Student: The target is a rhodanese-like domain-containing protein from a Chloroflexota bacterium.

Target sequence: MIQEVDLQRAKELIGEGIPIVDVREQRDYDSAHVPGAVHIPLNDILMDTSILPEGDILFVCNVGVTSRVASEMALAAGRANVYNMSDGTKGWVAEGNPVDSA

Starting antibody Fv, numbered sequentially along each chain: VH: QVQLVESGGGVVQPGGSLRLSCAASGFTFSLSLMHWVRQVPGKGLEWVAIIWDSGSSTYYADSVQGRFTISRDNSKKTLFLRMNSLRAEDTAVYYCAKTNFFYLGFDYWGQGTLVTVSS VL: DIQMTQSPSTLSASVGDRVTITCRASQGISIFLAWYQQKPGKAPKLLIYKADDLESGVPSRFSGSGSGTEFTLTITSLQPEDFATYYCQQGEDGFTFGQGTKVEIK

Backbone model:
């Protein structure tokens, strides 16, 4: 199942060690991303879902739309639980949370 | 057959308020992301707002942020747009639209409802 | 915001012509581009999604191509019902439409 999560819930999942996948283009990831996020562009996921980390995944993009597509692809490929950060990286930054850069 | 039917458009003075509705049928409304998109008559299209399937999250175009509120009632299969502090540049035909997630495009649109902001 | 620029703004053509419309993004959008057809007084109709995938029920004379920043819509044999305005739309970061291309009868 896909769970839409707000920033508070996303932080709880991250604190519990869930793999974070940022599905944006390289430029956006390099500029600012959620700390610990692995960069896997959405188109790469559409081409081959086996490149995703094993287990449950927290997907992130800018506003939660393209990361929802990634969540749907992961679910269709047999994942039991996937999480979509619906506020996205833009919401993460707007709340004043820390970011990493390349 | 997917149907989206907008209503609530009309003429309103600058600074006024209006509430649009979109009645949905023919698909699982409560599992769909919904949008408002507008078009100045004879001109181009501008995305306005998105609401997630539960209604817990929303996102707005900069041009309407703080003035418009998107909401939904999943039990009534209805999408809403509350428009406050209306300006002349908000004059447009307003469409509700459904996103197909695999497509990242708007696969179904309503017929539109006209909002005219004039003094 | 990602800006989408279509060319040409207006195109005159005859039935049977091959028509090509281009769309350029201000930054890379991968394949996340859709094309729409709109006739006067009607809502837009989705033709193509993910740059080159044809929406169900759309005639095969329509095709899309491109990735990154440059995209093309092609109509291989223009029909009378194809005279309309065409819009591109990116979905990589928010949603932004091109300004439209009007295809008119010559």

Tutor: All the structures and binding changes we discuss are computed predictions, not experimental observations.

Student: What happens in the first step, heavy-chain F101Y with light-chain E92N?

Tutor: Predicted binding is reduced, so the starting design remains the parent. In CDR-H3, F101 rests against target R68, whereas tyrosine lies against target E72. In CDR-L3, E92 packs on target E25 and hydrogen-bonds to its backbone, despite the like charges of target E25 and D28. Asparagine removes that charge but only grazes target E25 and T66. Lost contact may outweigh the relief, though either substitution could be responsible.

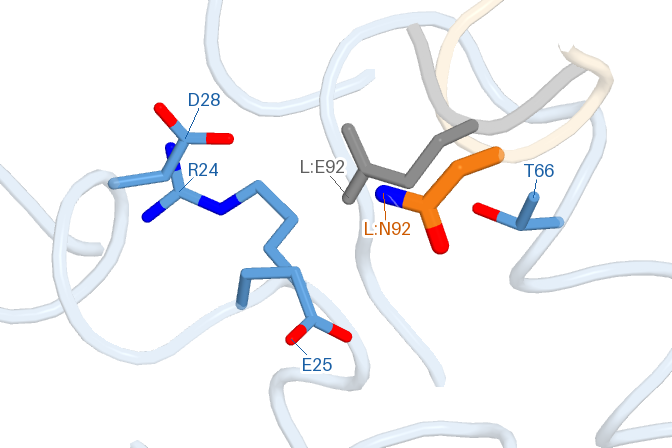
Light-chain E92N near target R24, E25, D28 and T66, with the old side chain gray, the new one orange and target residues blue. Dashes in these pictures mark polar contacts in a single prediction; only those that persist from model to model count as bonds in the text.

Student: What about light-chain F95L?

Tutor: The modelled interface deteriorates sharply. This CDR-L3 phenylalanine packs against V65 in a target helix, and with leucine there is no reliable pose to inspect. Perhaps the ring supplies reach or loop support that a smaller hydrophobic side chain cannot. F95 stays.

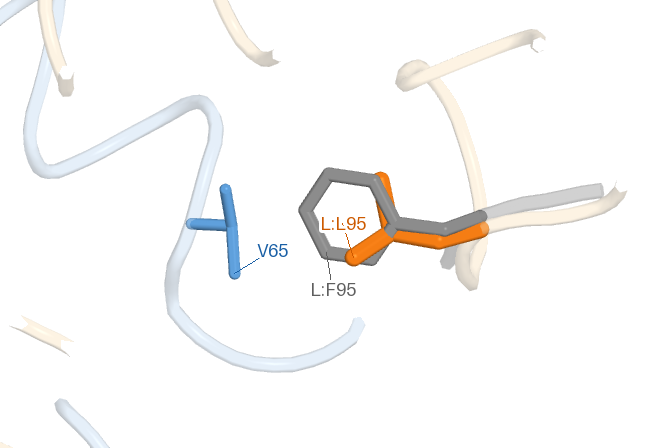
Light-chain F95L with target V65.

Student: And the same exchange in the heavy chain, F102L?

Tutor: Predicted binding is improved, and this becomes the parent. In CDR-H3, F102 lies against target E72 and M73, while leucine just brushes target V69. Less contact does not explain a gain, though a smaller side chain might let the loop settle more comfortably.

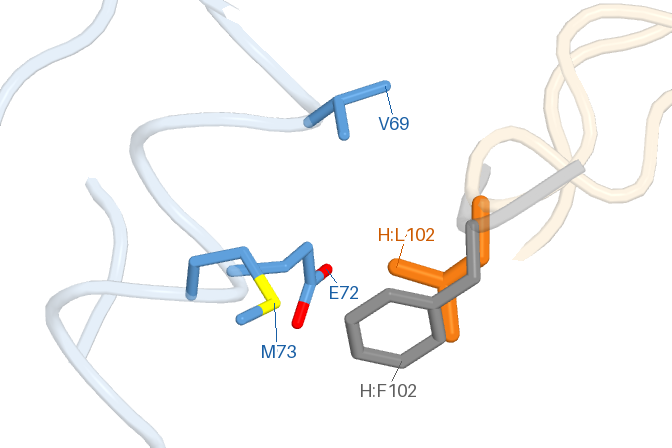
Heavy-chain F102L beside target V69, E72 and M73.

Student: How do light-chain G91L and D93T fare together?

Tutor: Predicted binding is greatly reduced, and neither is kept. In CDR-L3, D93 hydrogen-bonds to target N62, packs against it and forms a salt bridge with target K90. Threonine keeps the N62 contacts but loses the bridge. Leucine at 91 adds bulk yet hardly reaches target V65 and T66. Elsewhere, light-chain S30 gains contact with target E25, but heavy-chain L104 loses target T66 and light-chain F32 loses target N43. Both lost charge pairing and crowding are plausible causes.

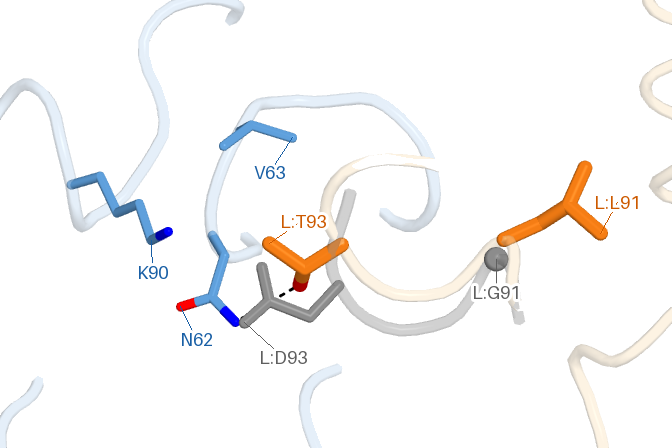
Light-chain D93T and G91L near target N62, V63 and K90.

Student: What does heavy-chain Y59V do?

Tutor: The modelled interface deteriorates, so Y59 stays. This CDR-H2 tyrosine rests on V63 in a target loop. Valine is also suited to a nonpolar neighbor, but it makes only glancing contact, probably because it is too short.

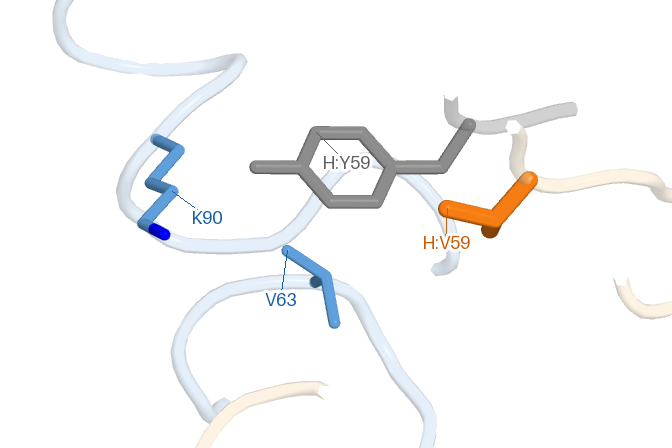
Heavy-chain Y59V with target V63 and K90.

Student: Suppose the step is light-chain D93Q.

Tutor: Predicted binding is reduced by a wide margin, and the parent keeps D93. Like threonine, glutamine preserves the hydrogen bond and packing with target N62 but has no salt bridge to target K90. Removing the like charge near target D28 does not compensate. Because this substitution comes alone, it gives firmer grounds to infer that the negative charge matters.

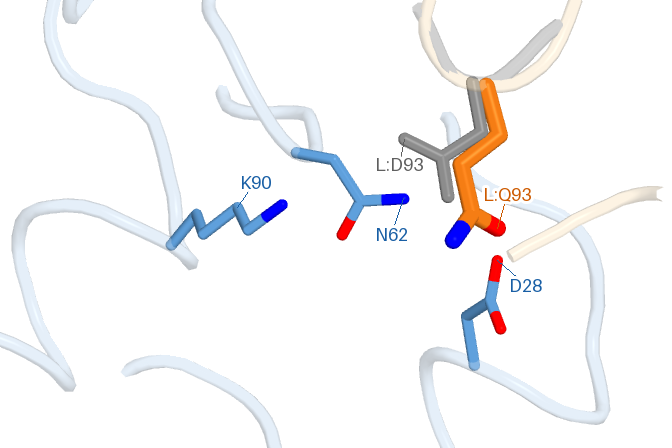
Light-chain D93Q among target D28, N62 and K90.

Student: What about another aspartate, with heavy-chain D53H?

Tutor: The modelled interface deteriorates severely, so D53 is retained. From CDR-H2 it forms a salt bridge with target R68, although target E4 is also close. Histidine is bulkier and cannot offer arginine a negative partner, which may explain the loss. The variant's placement is too uncertain to describe its contacts.

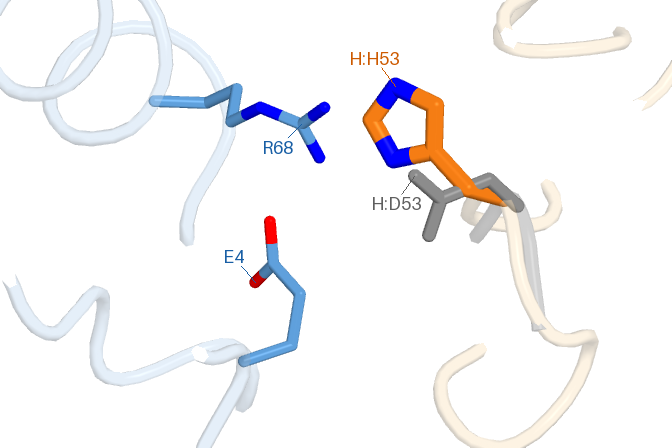
Heavy-chain D53H near target E4 and R68, with the variant overlaid on the earlier design's pose.

Student: What comes of heavy-chain L102S with light-chain F95L?

Tutor: Predicted binding is much reduced, and the parent stands. Serine at 102 skims target V69, as leucine does. Leucine at 95 gives up the packing on target V65 and finds no stable partner. Light-chain Q27 gains a hydrogen bond to target R27, but light-chain F32 and E92 stop packing on target N43 and E25, respectively. F95L is already very costly alone, so we learn little about serine.

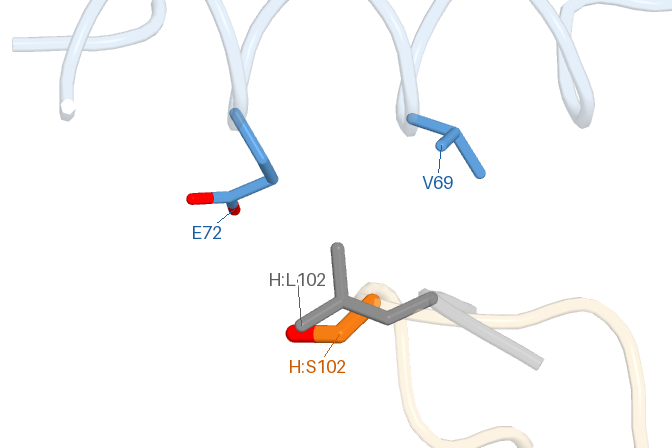
Heavy-chain L102S beside target V69 and E72.

Student: And heavy-chain L104I with light-chain S30A?

Tutor: There is a large reduction in predicted binding, so both are dropped. In the parent, L104 of CDR-H3 lies against target V65, T66 and V69, along one helix. Isoleucine, which branches closer to the backbone, keeps only T66 and V69. In CDR-L1, S30 lightly touches target E25 and N43, and alanine grazes only E25. Side-chain shape or the missing hydroxyl could matter, but these small contact changes leave the size of the loss unexplained.

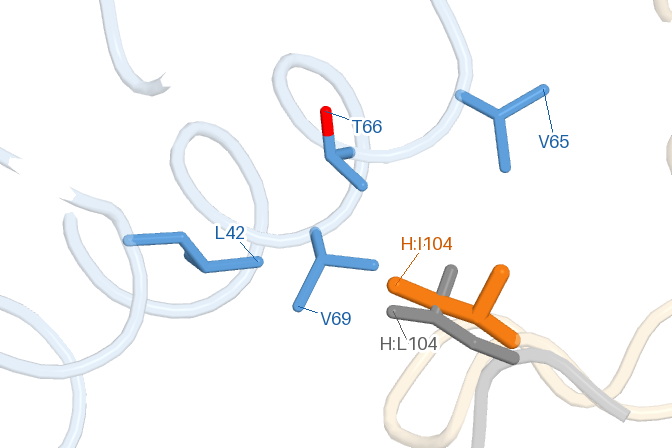
Heavy-chain L104I with target L42, V65, T66 and V69.

Student: How about heavy-chain W52V and F101V?

Tutor: The modelled interface deteriorates drastically, with no dependable pose, and the parent is unchanged. W52 in CDR-H2 hydrogen-bonds to target E4 and spreads across that residue and target V63, G64, V65 and S86. F101 covers target R68 and E72 in this parent. Valine has neither the broad surface of these rings nor tryptophan's hydrogen-bond donor. Losing W52 looks especially costly, but this step does not isolate it.

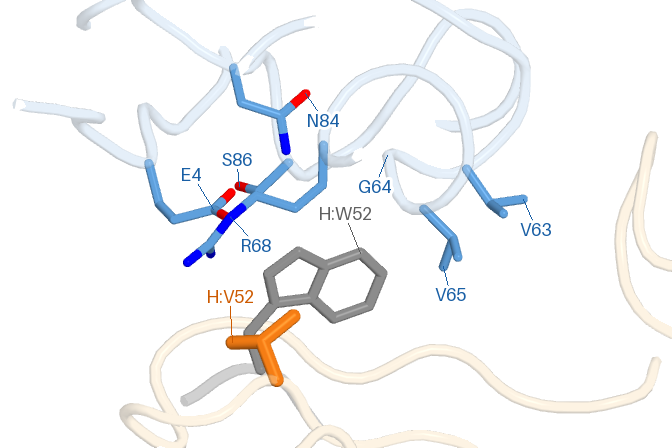
Heavy-chain W52V near target E4, V63, G64, V65, R68, N84 and S86.

Student: What about heavy-chain F101L with light-chain E92Y?

Tutor: The modelled interface improves, and both enter the parent. Leucine at 101 keeps target R68 and trades target E72 for V69, a more natural hydrophobic partner. Tyrosine at 92 preserves the hydrogen bond to the target E25 backbone, adds one to target D28, and packs against target R24, E25 and D28. Light-chain S30 also settles against target E25.

Student: How does that differ from asparagine at 92?

Tutor: Both remove a negative charge from an acidic patch, but tyrosine also reaches across it and bonds to it. That could explain the difference, although heavy-chain 101 changes in both steps, so the credit belongs to the pair.

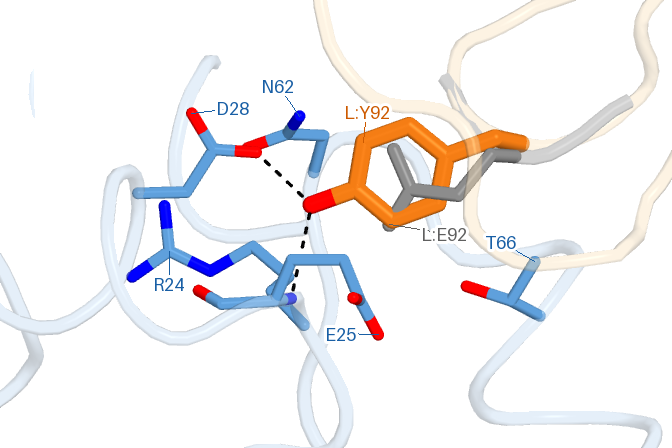
Light-chain E92Y among target R24, E25, D28, N62 and T66.

Student: What does heavy-chain L33F do?

Tutor: It improves predicted binding and is carried forward. Leucine in this CDR-H1 position scarcely reaches target R68, while phenylalanine packs against it. An aromatic face suits arginine's long chain and flat, charged tip, which probably helps. Heavy-chain W52 also gains packing on target S86, while heavy-chain L102 loses a contact it has with target M73 in the preceding parent.

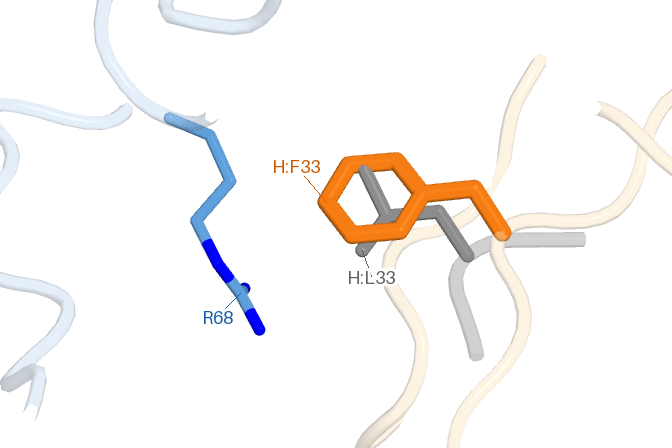
Heavy-chain L33F beside target R68.

Student: And heavy-chain S54N with light-chain L33V?

Tutor: Predicted binding is essentially unchanged, so the parent stays. These positions, in CDR-H2 and CDR-L1 respectively, have no persistent target contact before or after. The hydrogen bond from heavy-chain S57 to target S86 disappears, with no evident net cost.

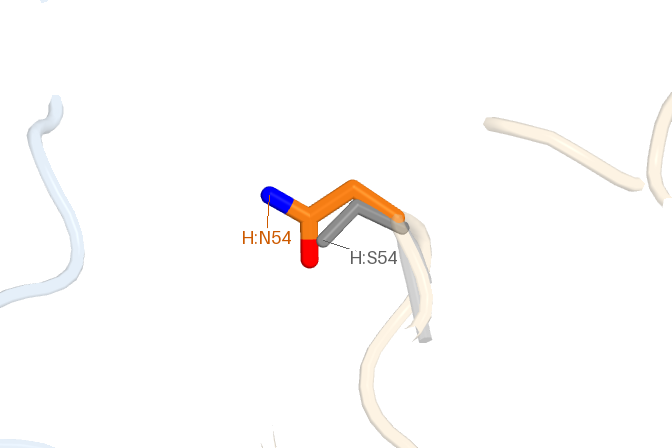
Heavy-chain S54N, with no target residue close enough to draw.

Student: What happens with light-chain G28N and Y92W?

Tutor: The modelled interface deteriorates markedly, and neither is adopted. Position 28 in CDR-L1 only brushes target E25 with either residue. Tryptophan at 92 packs on target E25, L42 and T66, but loses tyrosine's hydrogen bonds and its packing on target R24 and D28. Light-chain I31 and F32 also lose target N43, and heavy-chain L104 loses target T66. The larger ring may displace its neighbors, though replacing glycine could also strain CDR-L1.

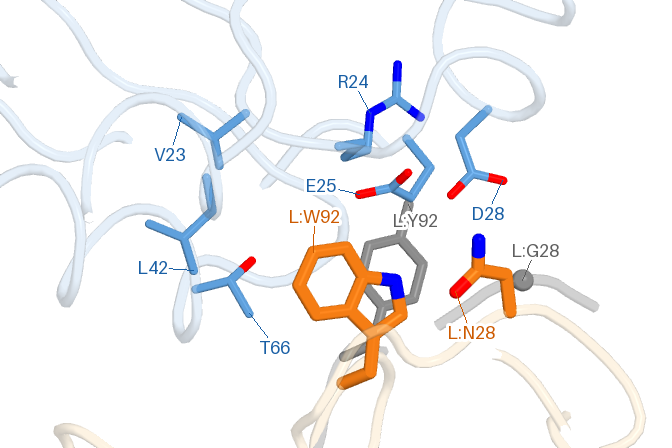
Light-chain Y92W and G28N near target V23, R24, E25, D28, L42 and T66.

Student: How does heavy-chain F33W fare?

Tutor: Predicted binding is strongly reduced, so F33 remains. Tryptophan keeps the packing on target R68 and adds target V65, but heavy-chain L104 loses target T66. Taken with leucine and phenylalanine, this suggests a space of limited size: leucine underfills it, phenylalanine fits and tryptophan crowds it.

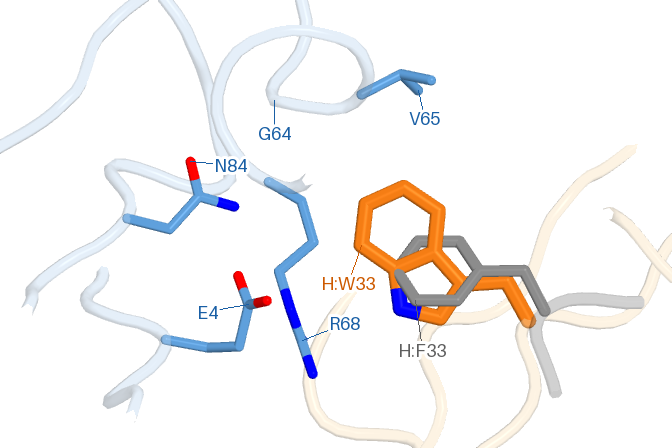
Heavy-chain F33W with target E4, G64, V65, R68 and N84.

Student: What about heavy-chain L31S?

Tutor: The modelled interface is about the same, and the parent keeps L31. Neither side chain makes lasting contact with the target from this CDR-H1 position, which may be why going from hydrophobic to polar matters so little.

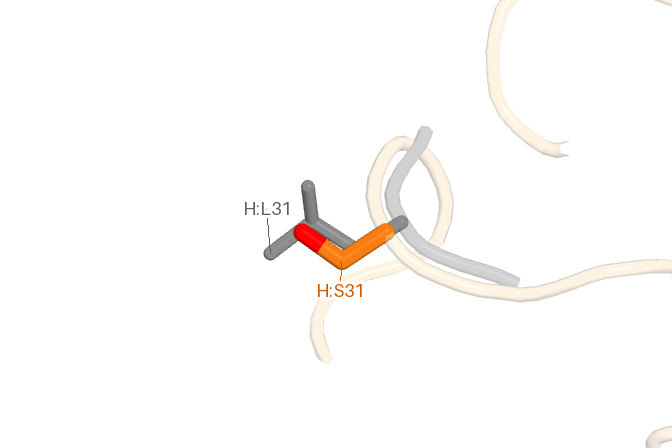
Heavy-chain L31S, with no target residue within drawing range.

Student: Which design is best overall?

Tutor: The one carrying heavy-chain L33F, F101L and F102L with light-chain E92Y. Its predicted binding is greatly improved over the start, and its interface is modelled with confidence.

Final sequence: VH: QVQLVESGGGVVQPGGSLRLSCAASGFTFSLSFMHWVRQVPGKGLEWVAIIWDSGSSTYYADSVQGRFTISRDNSKKTLFLRMNSLRAEDTAVYYCAKTNLLYLGFDYWGQGTLVTVSS VL: DIQMTQSPSTLSASVGDRVTITCRASQGISIFLAWYQQKPGKAPKLLIYKADDLESGVPSRFSGSGSGTEFTLTITSLQPEDFATYYCQQGYDGFTFGQGTKVEIK

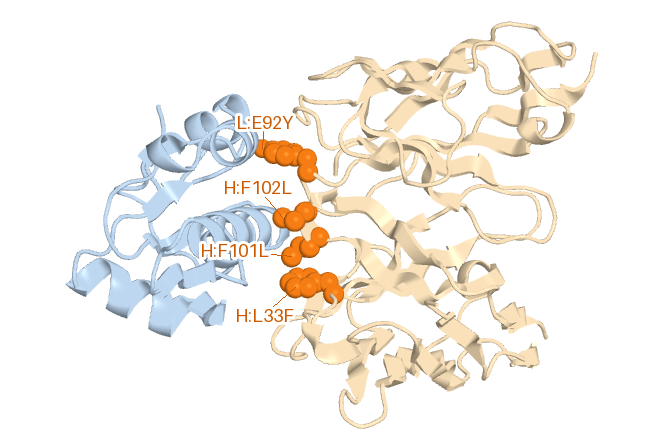
The final complex, with the target pale blue, the binder pale orange and side chains that differ from the start as orange spheres.

Student: So what does this target want from a binder?

Tutor: The predictions favor acidic partners for two basic residues: heavy-chain D53 for target R68 and light-chain D93 for target K90. They favor aromatics of the appropriate size in the heavy chain, with F33 against target R68, Y59 on target V63, and W52 covering target G64, V65 and S86 while bonding to E4. Light-chain F32 covers target L42, N43 and L46 throughout most steps, though it is never itself varied. Light-chain F95 is preferred over leucine, even though its contact with target V65 is not evident in the final model.

Leucine is favored at heavy-chain 102. On the less certain evidence of paired substitutions, so are leucines at heavy-chain 101 and 104 along the target's V69 helix, and a neutral, hydrogen-bonding tyrosine at light-chain 92 for the patch around target E25 and D28.

The predictions argue against neutralizing either aspartate, shrinking heavy-chain Y59 or light-chain F95, and putting tryptophan at heavy-chain 33. More tentatively, they discourage shrinking heavy-chain W52, adding bulk at light-chain 91 and putting tryptophan at light-chain 92.